# Fitting a minibinder to a helical face of a bAvd-like domain

The surface to be covered is mostly one long helix, with small and nonpolar side chains near its start, serines and asparagines toward its end, and several arginines alongside. It belongs to a bAvd-like domain-containing protein from Gammaproteobacteria.

Target sequence: MSRQYRDAIISSEQMQIIKKFDTVVNYIYPIMQNAPRVHAVLRDKIINALFEQVDLFIKAGKSGQKSKLYLCDAGLANLRYLIRFATKSAQKIFTPRQHAVALTRISECGSMLNSWINKSK

The binder has 81 residues, arranged as an acidic loop followed by two helices.

Starting binder: EEEEEEEEDDDDGEDDEEFFERLRKRLTRRYKRAMAEIKEMMKRLKKIGDKSAMRELLEIKQDQIERFEEDMEELDEIEEQ

Here is the predicted structure of the unmutated complex.
Amino acid sequence: MSRQYRDAIISSEQMQIIKKFDTVVNYIYPIMQNAPRVHAVLRDKIINALFEQVDLFIKAGKSGQKSKLYLCDAGLANLRYLIRFATKSAQKIFTPRQHAVALTRISECGSMLNSWINKSK
Amino acid sequence: EEEEEEEEDDDDGEDDEEFFERLRKRLTRRYKRAMAEIKEMMKRLKKIGDKSAMRELLEIKQDQIERFEEDMEELDEIEEQ
């Protein structure tokens, strides 16, 4: 991509964090596609939370409001809870290794979000 | 900025100790980077004298420390299961 170099923005915290969060979505979504049907409600909640998180990041970047960034952080916390719940021995939708990878990638997004918050006016 | 991507799940026979240590190192490296960034920001805010921004930055710093500790504990719990 060479076009005037994306919005004439040299680097944008929004673009970086959405790119990183895309790795979270691509990791978790296939796992959810294979979840047993008895867990359909939990699967749907996790999938919805993934895409709602993307929406929150987009809105935060478009608005420039710091309050929207804190909503993004709350969304990441919700994802951590859902994934932890889905890993419990009764649900077993995630293997322990899958849980650890998802946790790690979500935590990296949280760190990038904090950097974004620090740089906001 | 270079984004490092760990190998996806690494099912090639890496034992659990090696797998979880790689994840801990990845999180620790990012945490150290975040702390260094905050340290530089604190230097700037001290020179400017913006006490409100400094207070906010200190809250964010504390949140990152707590989150890092929670993440390390959670990785330990996952590994022990």

Every structure and change in binding described here comes from computation, and none has been measured. Each design adds mutations to the parent, the best binder so far, and is compared with it.

## Around the edges of the interface

What happens with Glu8Phe and Glu74Trp? Predicted affinity decreases. Phe8, in the binder's loop, settles against target Val101 and Arg105. On the second helix, Trp74 still touches target Arg84 and Leu103, but gives up glutamate's salt bridge to Arg84 and hydrogen bond to His99. The added nonpolar contact may not repay that loss.

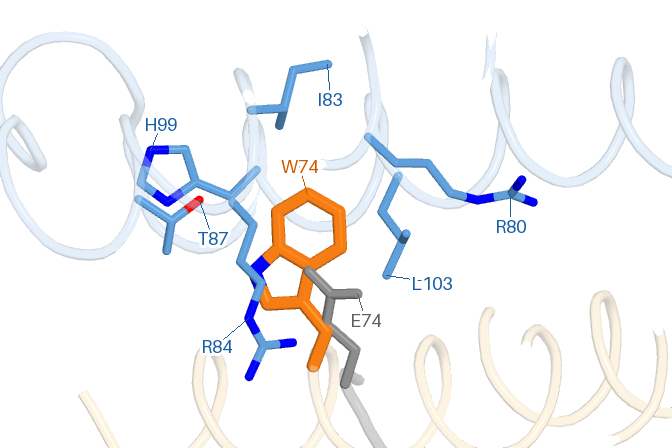
Glu74Trp near target Arg84, His99 and Leu103, with the old side chain gray, the new one orange and target residues blue. Dashes in these pictures mark polar contacts in a single prediction; only those that persist from model to model count as bonds in the text.

Do Glu4Asp and Met41Gln make a difference? The design scores about level with the parent. Loop position 4 has no lasting contact either way, while first-helix position 41 exchanges packing against target Asn118 for a hydrogen bond to it, apparently an even trade.

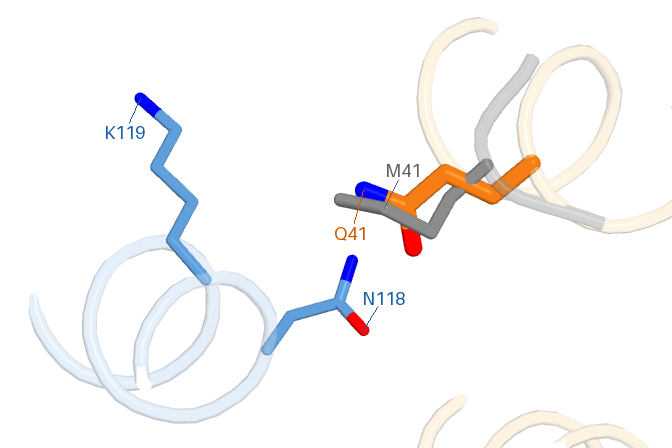
Met41Gln beside target Asn118 and Lys119.

How about Glu4Asp with Arg26Ser and Ile78Val? Predicted affinity holds steady. Serine removes the first helix's salt bridge from position 26 to target Glu108, but also a positive charge near target Lys20 and Arg105, and binder Arg30 takes over the bridge. The smaller Val78 keeps target Pro96 and His99 while losing Ala100.

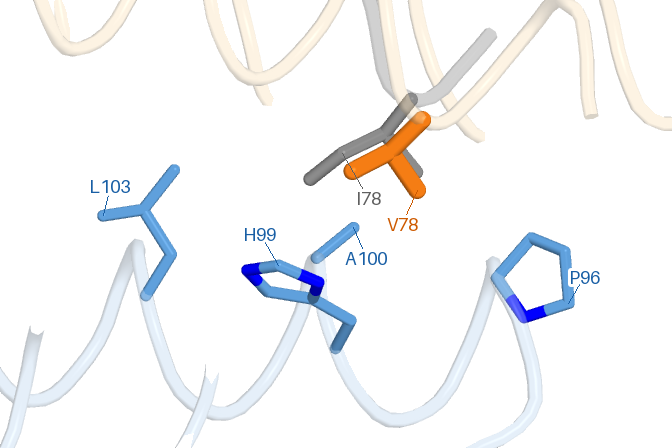
Ile78Val among target Pro96, His99, Ala100 and Leu103.

What do Glu4Gln and Glu6Pro do in the loop? They leave predicted binding essentially unchanged. Position 4 stays free, and position 6 merely grazes target Lys20 instead of Arg105, so little is at stake.

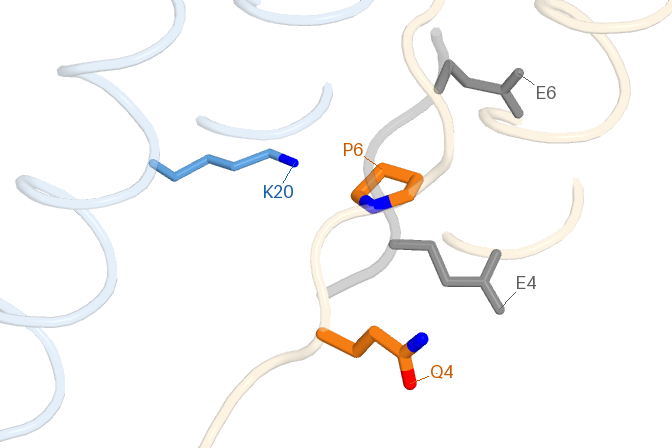
Glu6Pro and Glu4Gln with target Lys20, the old binder overlaid on the new pose.

## Along the binder's helices

Where do Glu14Asp, Leu23Met and Glu74Ser lead? To a near tie in silico. Ser74 loses its links to target Arg84 and His99, and Met23 keeps target Thr104 but not Ala100. The loop may compensate, since its Asp14 and Asp10 gain salt bridges to target Arg97 and Arg105, respectively.

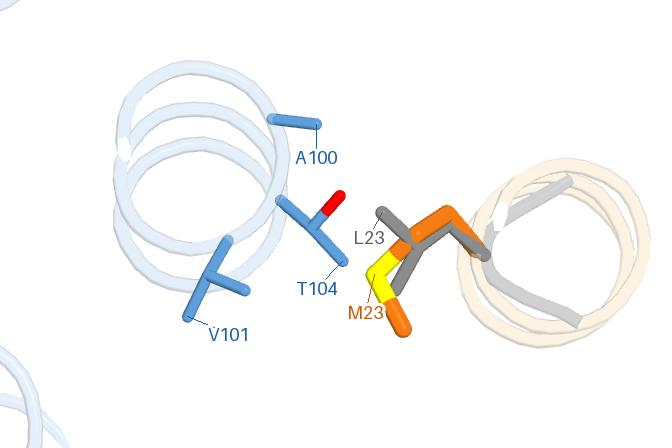
Leu23Met facing target Ala100, Val101 and Thr104.

What follows from Ile60Val, Asp71Thr and Ile78Ala on the second helix? Predicted affinity stays about the same. Val60 hardly reaches target Asn118, and Ala78 retains only target His99. Thr71 replaces a salt bridge to target Arg80 with a hydrogen bond and meets target Leu103, while binder Glu74 picks up the bridge, perhaps cushioning the losses.

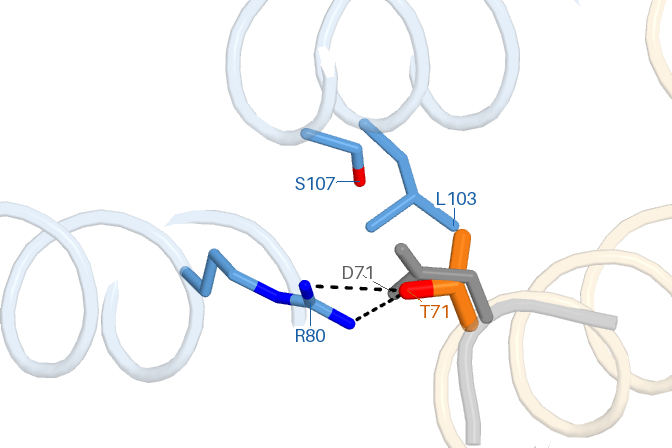
Asp71Thr with target Arg80, Leu103 and Ser107.

And if Asp71Thr comes with Ile60Tyr and Glu74Asp? This design is predicted to bind more tightly and becomes the parent. Where isoleucine touched only target Asn118, the broad tyrosine ring also covers Asn114 and Ser115. Asp74 pairs with both target Arg80 and Arg84, Thr71 rests against target Leu103 and Ser107, and binder Gln64 gains hydrogen bonds to target Ser111. Wider coverage and better charge pairing plausibly outweigh some lost peripheral contacts, though no single mutation can take the credit.

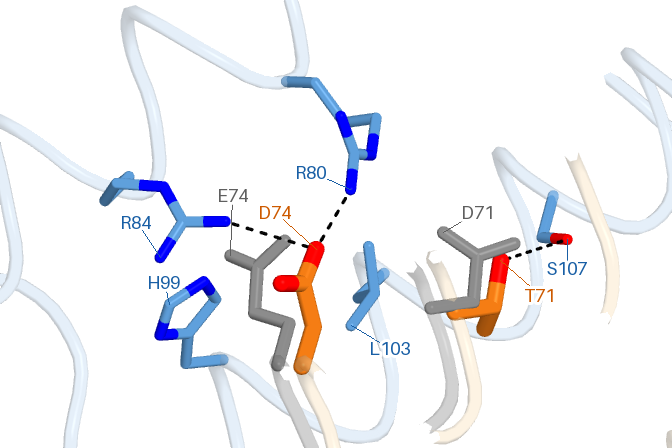
Glu74Asp and Asp71Thr near target Arg80, Arg84, Leu103 and Ser107.

## The polar stretch from target Ser107 to Asn114

How does the new parent respond to Gln64His and Arg67Ser? Predicted affinity decreases sharply. His64 lies against target Ser111 and Asn114, but lacks glutamine's hydrogen bonds to the Ser111 side chain and backbone. Ser67 makes no stable contact, whereas arginine bridged to target Asp73 and hydrogen-bonded to Gly110 and Asn114. Stripping these neighboring polar links together is the likely cost.

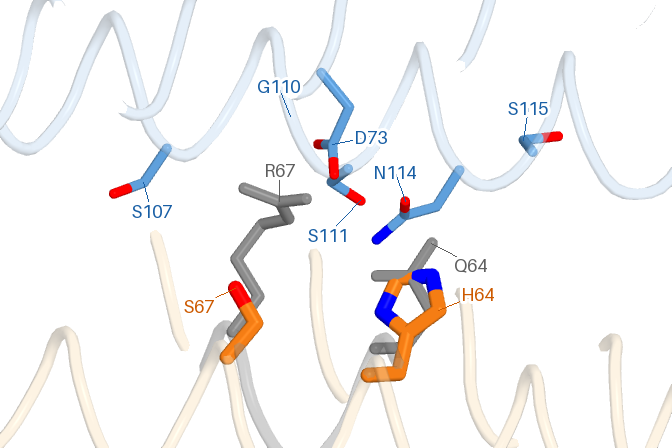
Gln64His and Arg67Ser opposite target Asp73, Gly110, Ser111 and Asn114.

What about Asp63Ala with Arg67Asn? The pair outperforms the parent in silico and is carried forward. Asn67 also gives up arginine's contacts, but hydrogen-bonds to the side chain and backbone of target Ser107. Ala63 nestles against target Asn114, which aspartate only brushed, and bonds to it through its backbone; binder Gln64 now bonds to it too. Compact, neutral side chains seem to suit this uncharged stretch, provided hydrogen bonding is maintained.

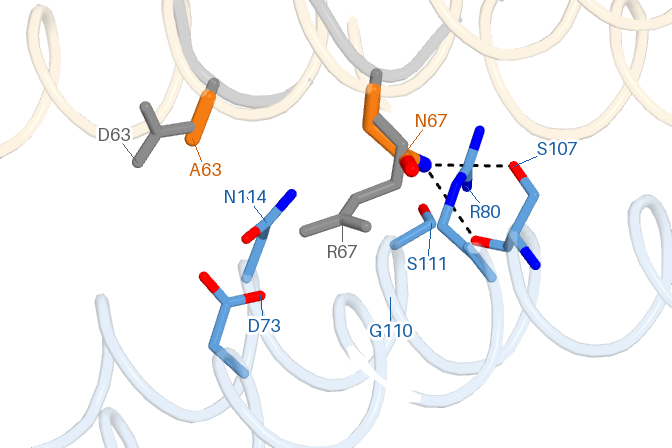
Arg67Asn and Asp63Ala along target Ser107, Gly110, Ser111 and Asn114.

## From target Pro96 to Asn118

What comes of Asp11Asn, Leu57Gln and Ile78Glu? The design scores far below the parent, and no reliable bound arrangement emerges. In the parent, Ile78 covers target Pro96, His99 and Ala100, while Asp11 and Leu57 only skim target Arg97 and Asn118, respectively. Without new contacts to inspect, the cause is unclear.

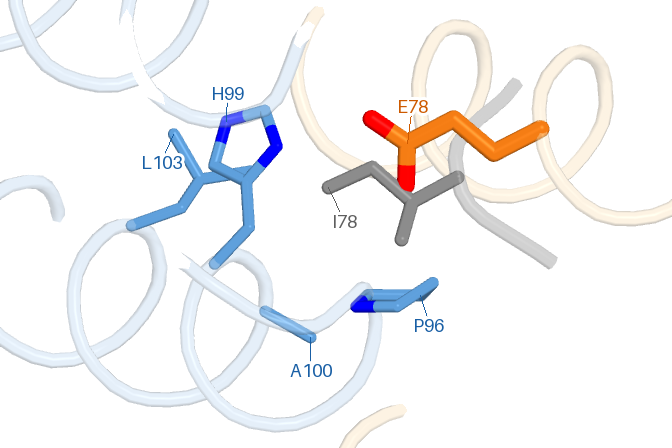
Ile78Glu, overlaid on the earlier design's pose, near target Pro96, His99 and Ala100.

How does Ile78Glu fare alongside Glu8Val? Predicted binding roughly matches the parent's. Glu78 loses target Ala100, but still lies against Pro96 and His99 and hydrogen-bonds to the histidine. The previously free position 8 reaches target Thr104 and Arg105, and binder Glu7 pairs with target Lys20. Glutamate at 78 can therefore be tolerated, possibly with help from the loop.

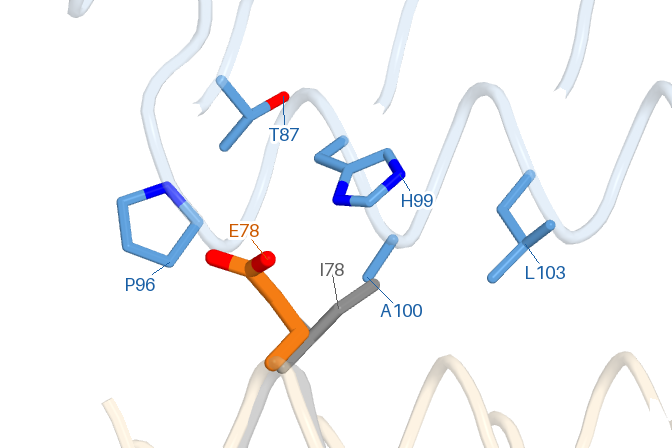
Ile78Glu beside target Pro96, His99 and Ala100.

Do Met41Asn and Ile78Gln shift the balance? Predicted affinity hardly moves. Asn41 drops an already faint contact with target Asn118. Gln78 behaves like glutamate, trading target Ala100 for a hydrogen bond to His99, which suggests this site accepts a long polar side chain.

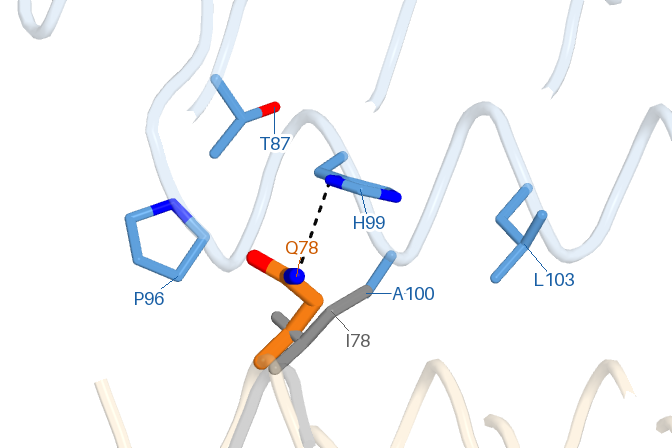
Ile78Gln with target Pro96, His99 and Ala100.

What is the effect of Asp15Ser, Glu56Asp and Leu57Gln? The design is predicted to bind much more weakly. Ser15 gains a backbone hydrogen bond to target Arg97, positions 56 and 57 lose their light touch on target Asn118, and binder Arg26 stops packing against target Glu108. These modest shifts do not explain so large a drop.

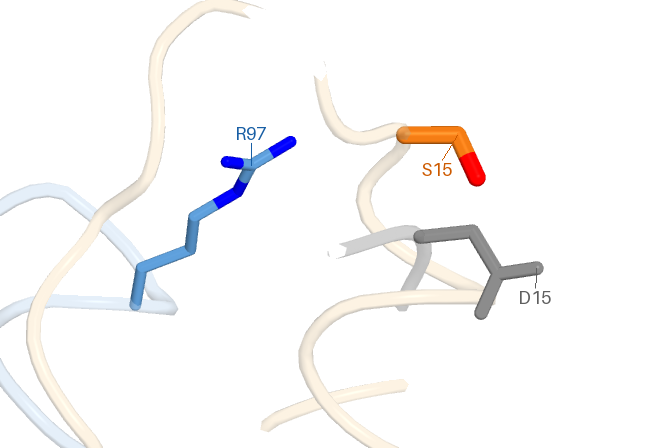
Asp15Ser next to target Arg97.

What if Arg30Gln joins Leu57Gln and Ile78Glu? The combination underperforms badly in silico and yields no trustworthy pose. In the parent, Arg30 leans on target Glu108 and Ser111, near the like charge of Lys20. Any benefit from removing that repulsion cannot be seen in this company.

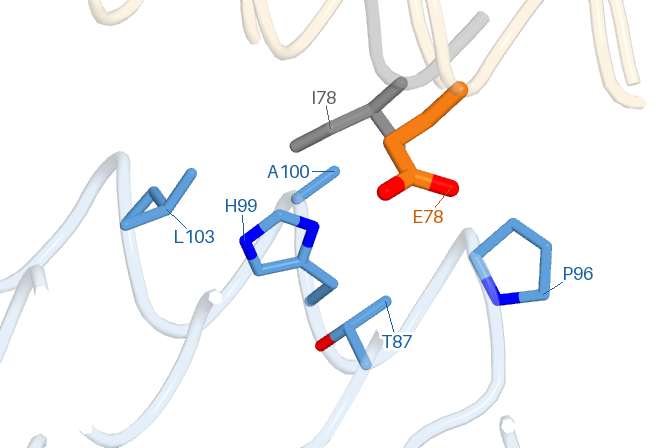
Ile78Glu amid target Thr87, Pro96, His99 and Ala100.

How do Phe19Gln, Gln64His and Glu70Gly compare? They score below the parent. Gln19 hydrogen-bonds to target Arg97 but abandons Ala100 and Val101, a nonpolar patch that the phenyl ring covered. His64 again touches target Ser111 and Asn114 without glutamine's hydrogen bonds. Either loss could matter, while position 70 only grazes target Arg80 before and after.

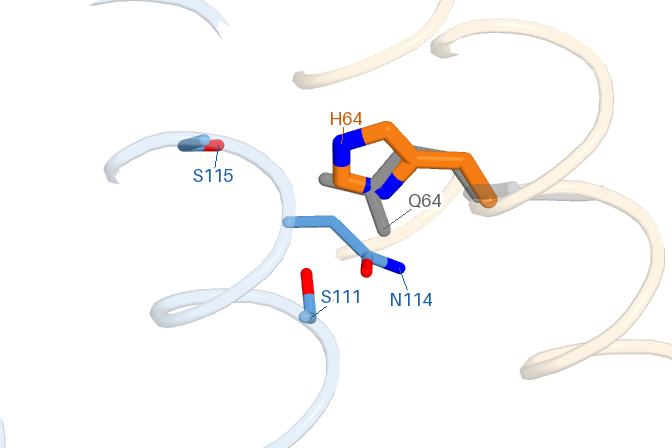
Gln64His against target Ser111, Asn114 and Ser115.

What do Leu57Gln and Ile78Glu do by themselves? Predicted affinity decreases steeply, and the binder cannot be placed with confidence. Every design containing Leu57Gln fares far worse, whereas Ile78Glu is tolerated beside Glu8Val, so suspicion falls on position 57, although it is never changed alone. Since leucine scarcely meets the target, its role may be to hold the binder's helices together.

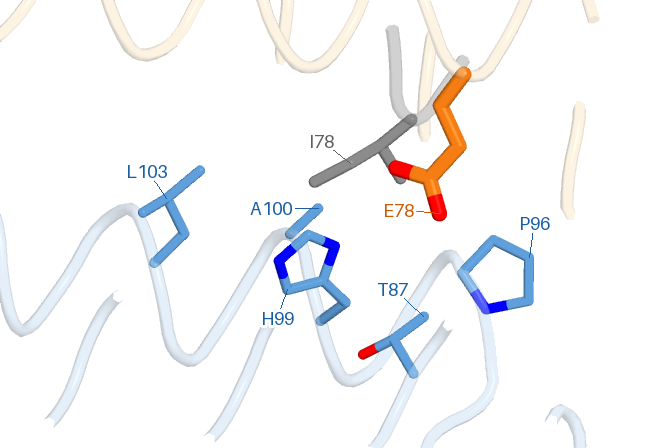
Ile78Glu shown with target Pro96, His99, Ala100 and Leu103.

Does anything change with Glu7Pro, Asp15Ser and Glu73Ala? The design scores on a par with the parent. Positions 7 and 73 have no persistent partner before or after, and position 15 still just brushes target Arg97. This makes Asp15Ser an unlikely cause of the earlier drop.

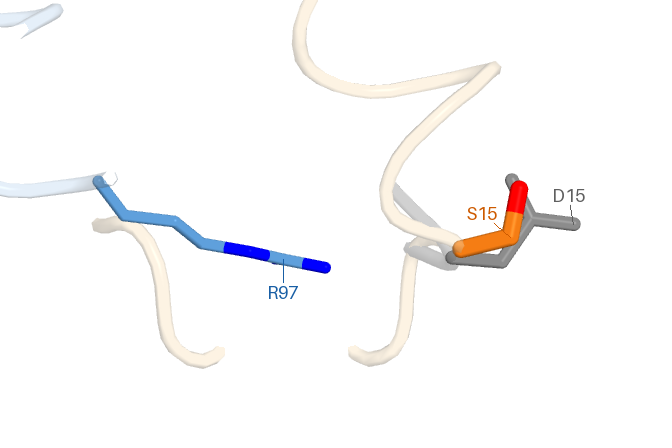
Asp15Ser near target Arg97.

What happens with Leu57Val and Leu75Glu? The design is predicted to bind more weakly. Leu75 sat on target Ala100 and Leu103, a nonpolar surface ill suited to a charge, and Glu75 finds no stable contact. Val57 now skims target Ala100 and Thr104, far from Asn118, suggesting that the binder has shifted. Either mutation could contribute.

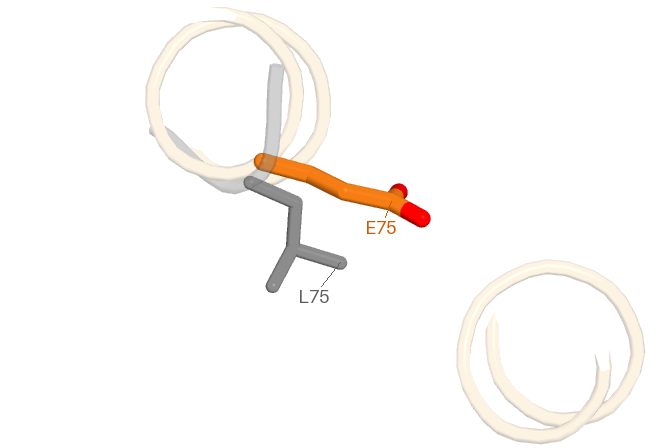
Leu75Glu with the old binder overlaid on the new pose and no target residue close enough to draw.

## The interface as a whole

The best design carries Ile60Tyr, Asp63Ala, Arg67Asn, Asp71Thr and Glu74Asp, all on the second helix. It is predicted to bind far more tightly than the starting binder, with a confidently modelled interface.

Final binder: EEEEEEEEDDDDGEDDEEFFERLRKRLTRRYKRAMAEIKEMMKRLKKIGDKSAMRELLEYKQAQIENFEETMEDLDEIEEQ

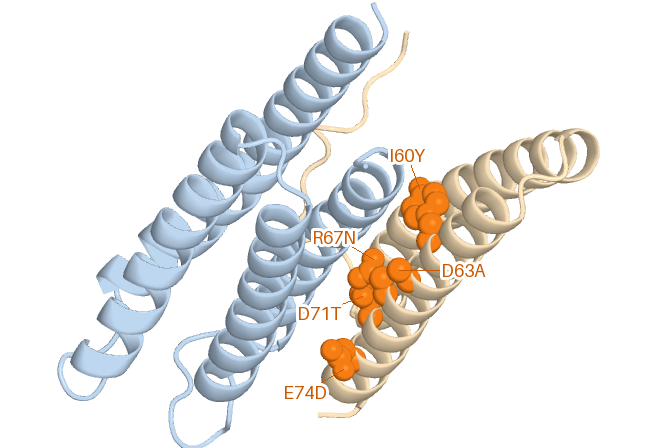
The final complex, with the target pale blue, the binder pale orange and side chains that differ from the start as orange spheres.

The predictions favor a second helix that matches the target's changing chemistry. Opposite the polar stretch from target Ser107 to Asn118, that means a broad aromatic at 60, a small residue at 63, and neutral hydrogen-bonding side chains in Gln64, Asn67 and Thr71. Farther along, aspartate at 74 pairs with target Arg80 and Arg84. The binder's hydrophobic Phe19, Phe20, Leu23, Leu27 and Leu75 cover the patch from target Ala100 to Thr104.

Binder positions 41 and 78 and much of the loop appear flexible in what they accept. The predictions argue against glutamine at 57 above all, and also against histidine at 64, serine at 67, tryptophan at 74 and polar replacements for Phe19 or Leu75, though each of these is seen only alongside other mutations.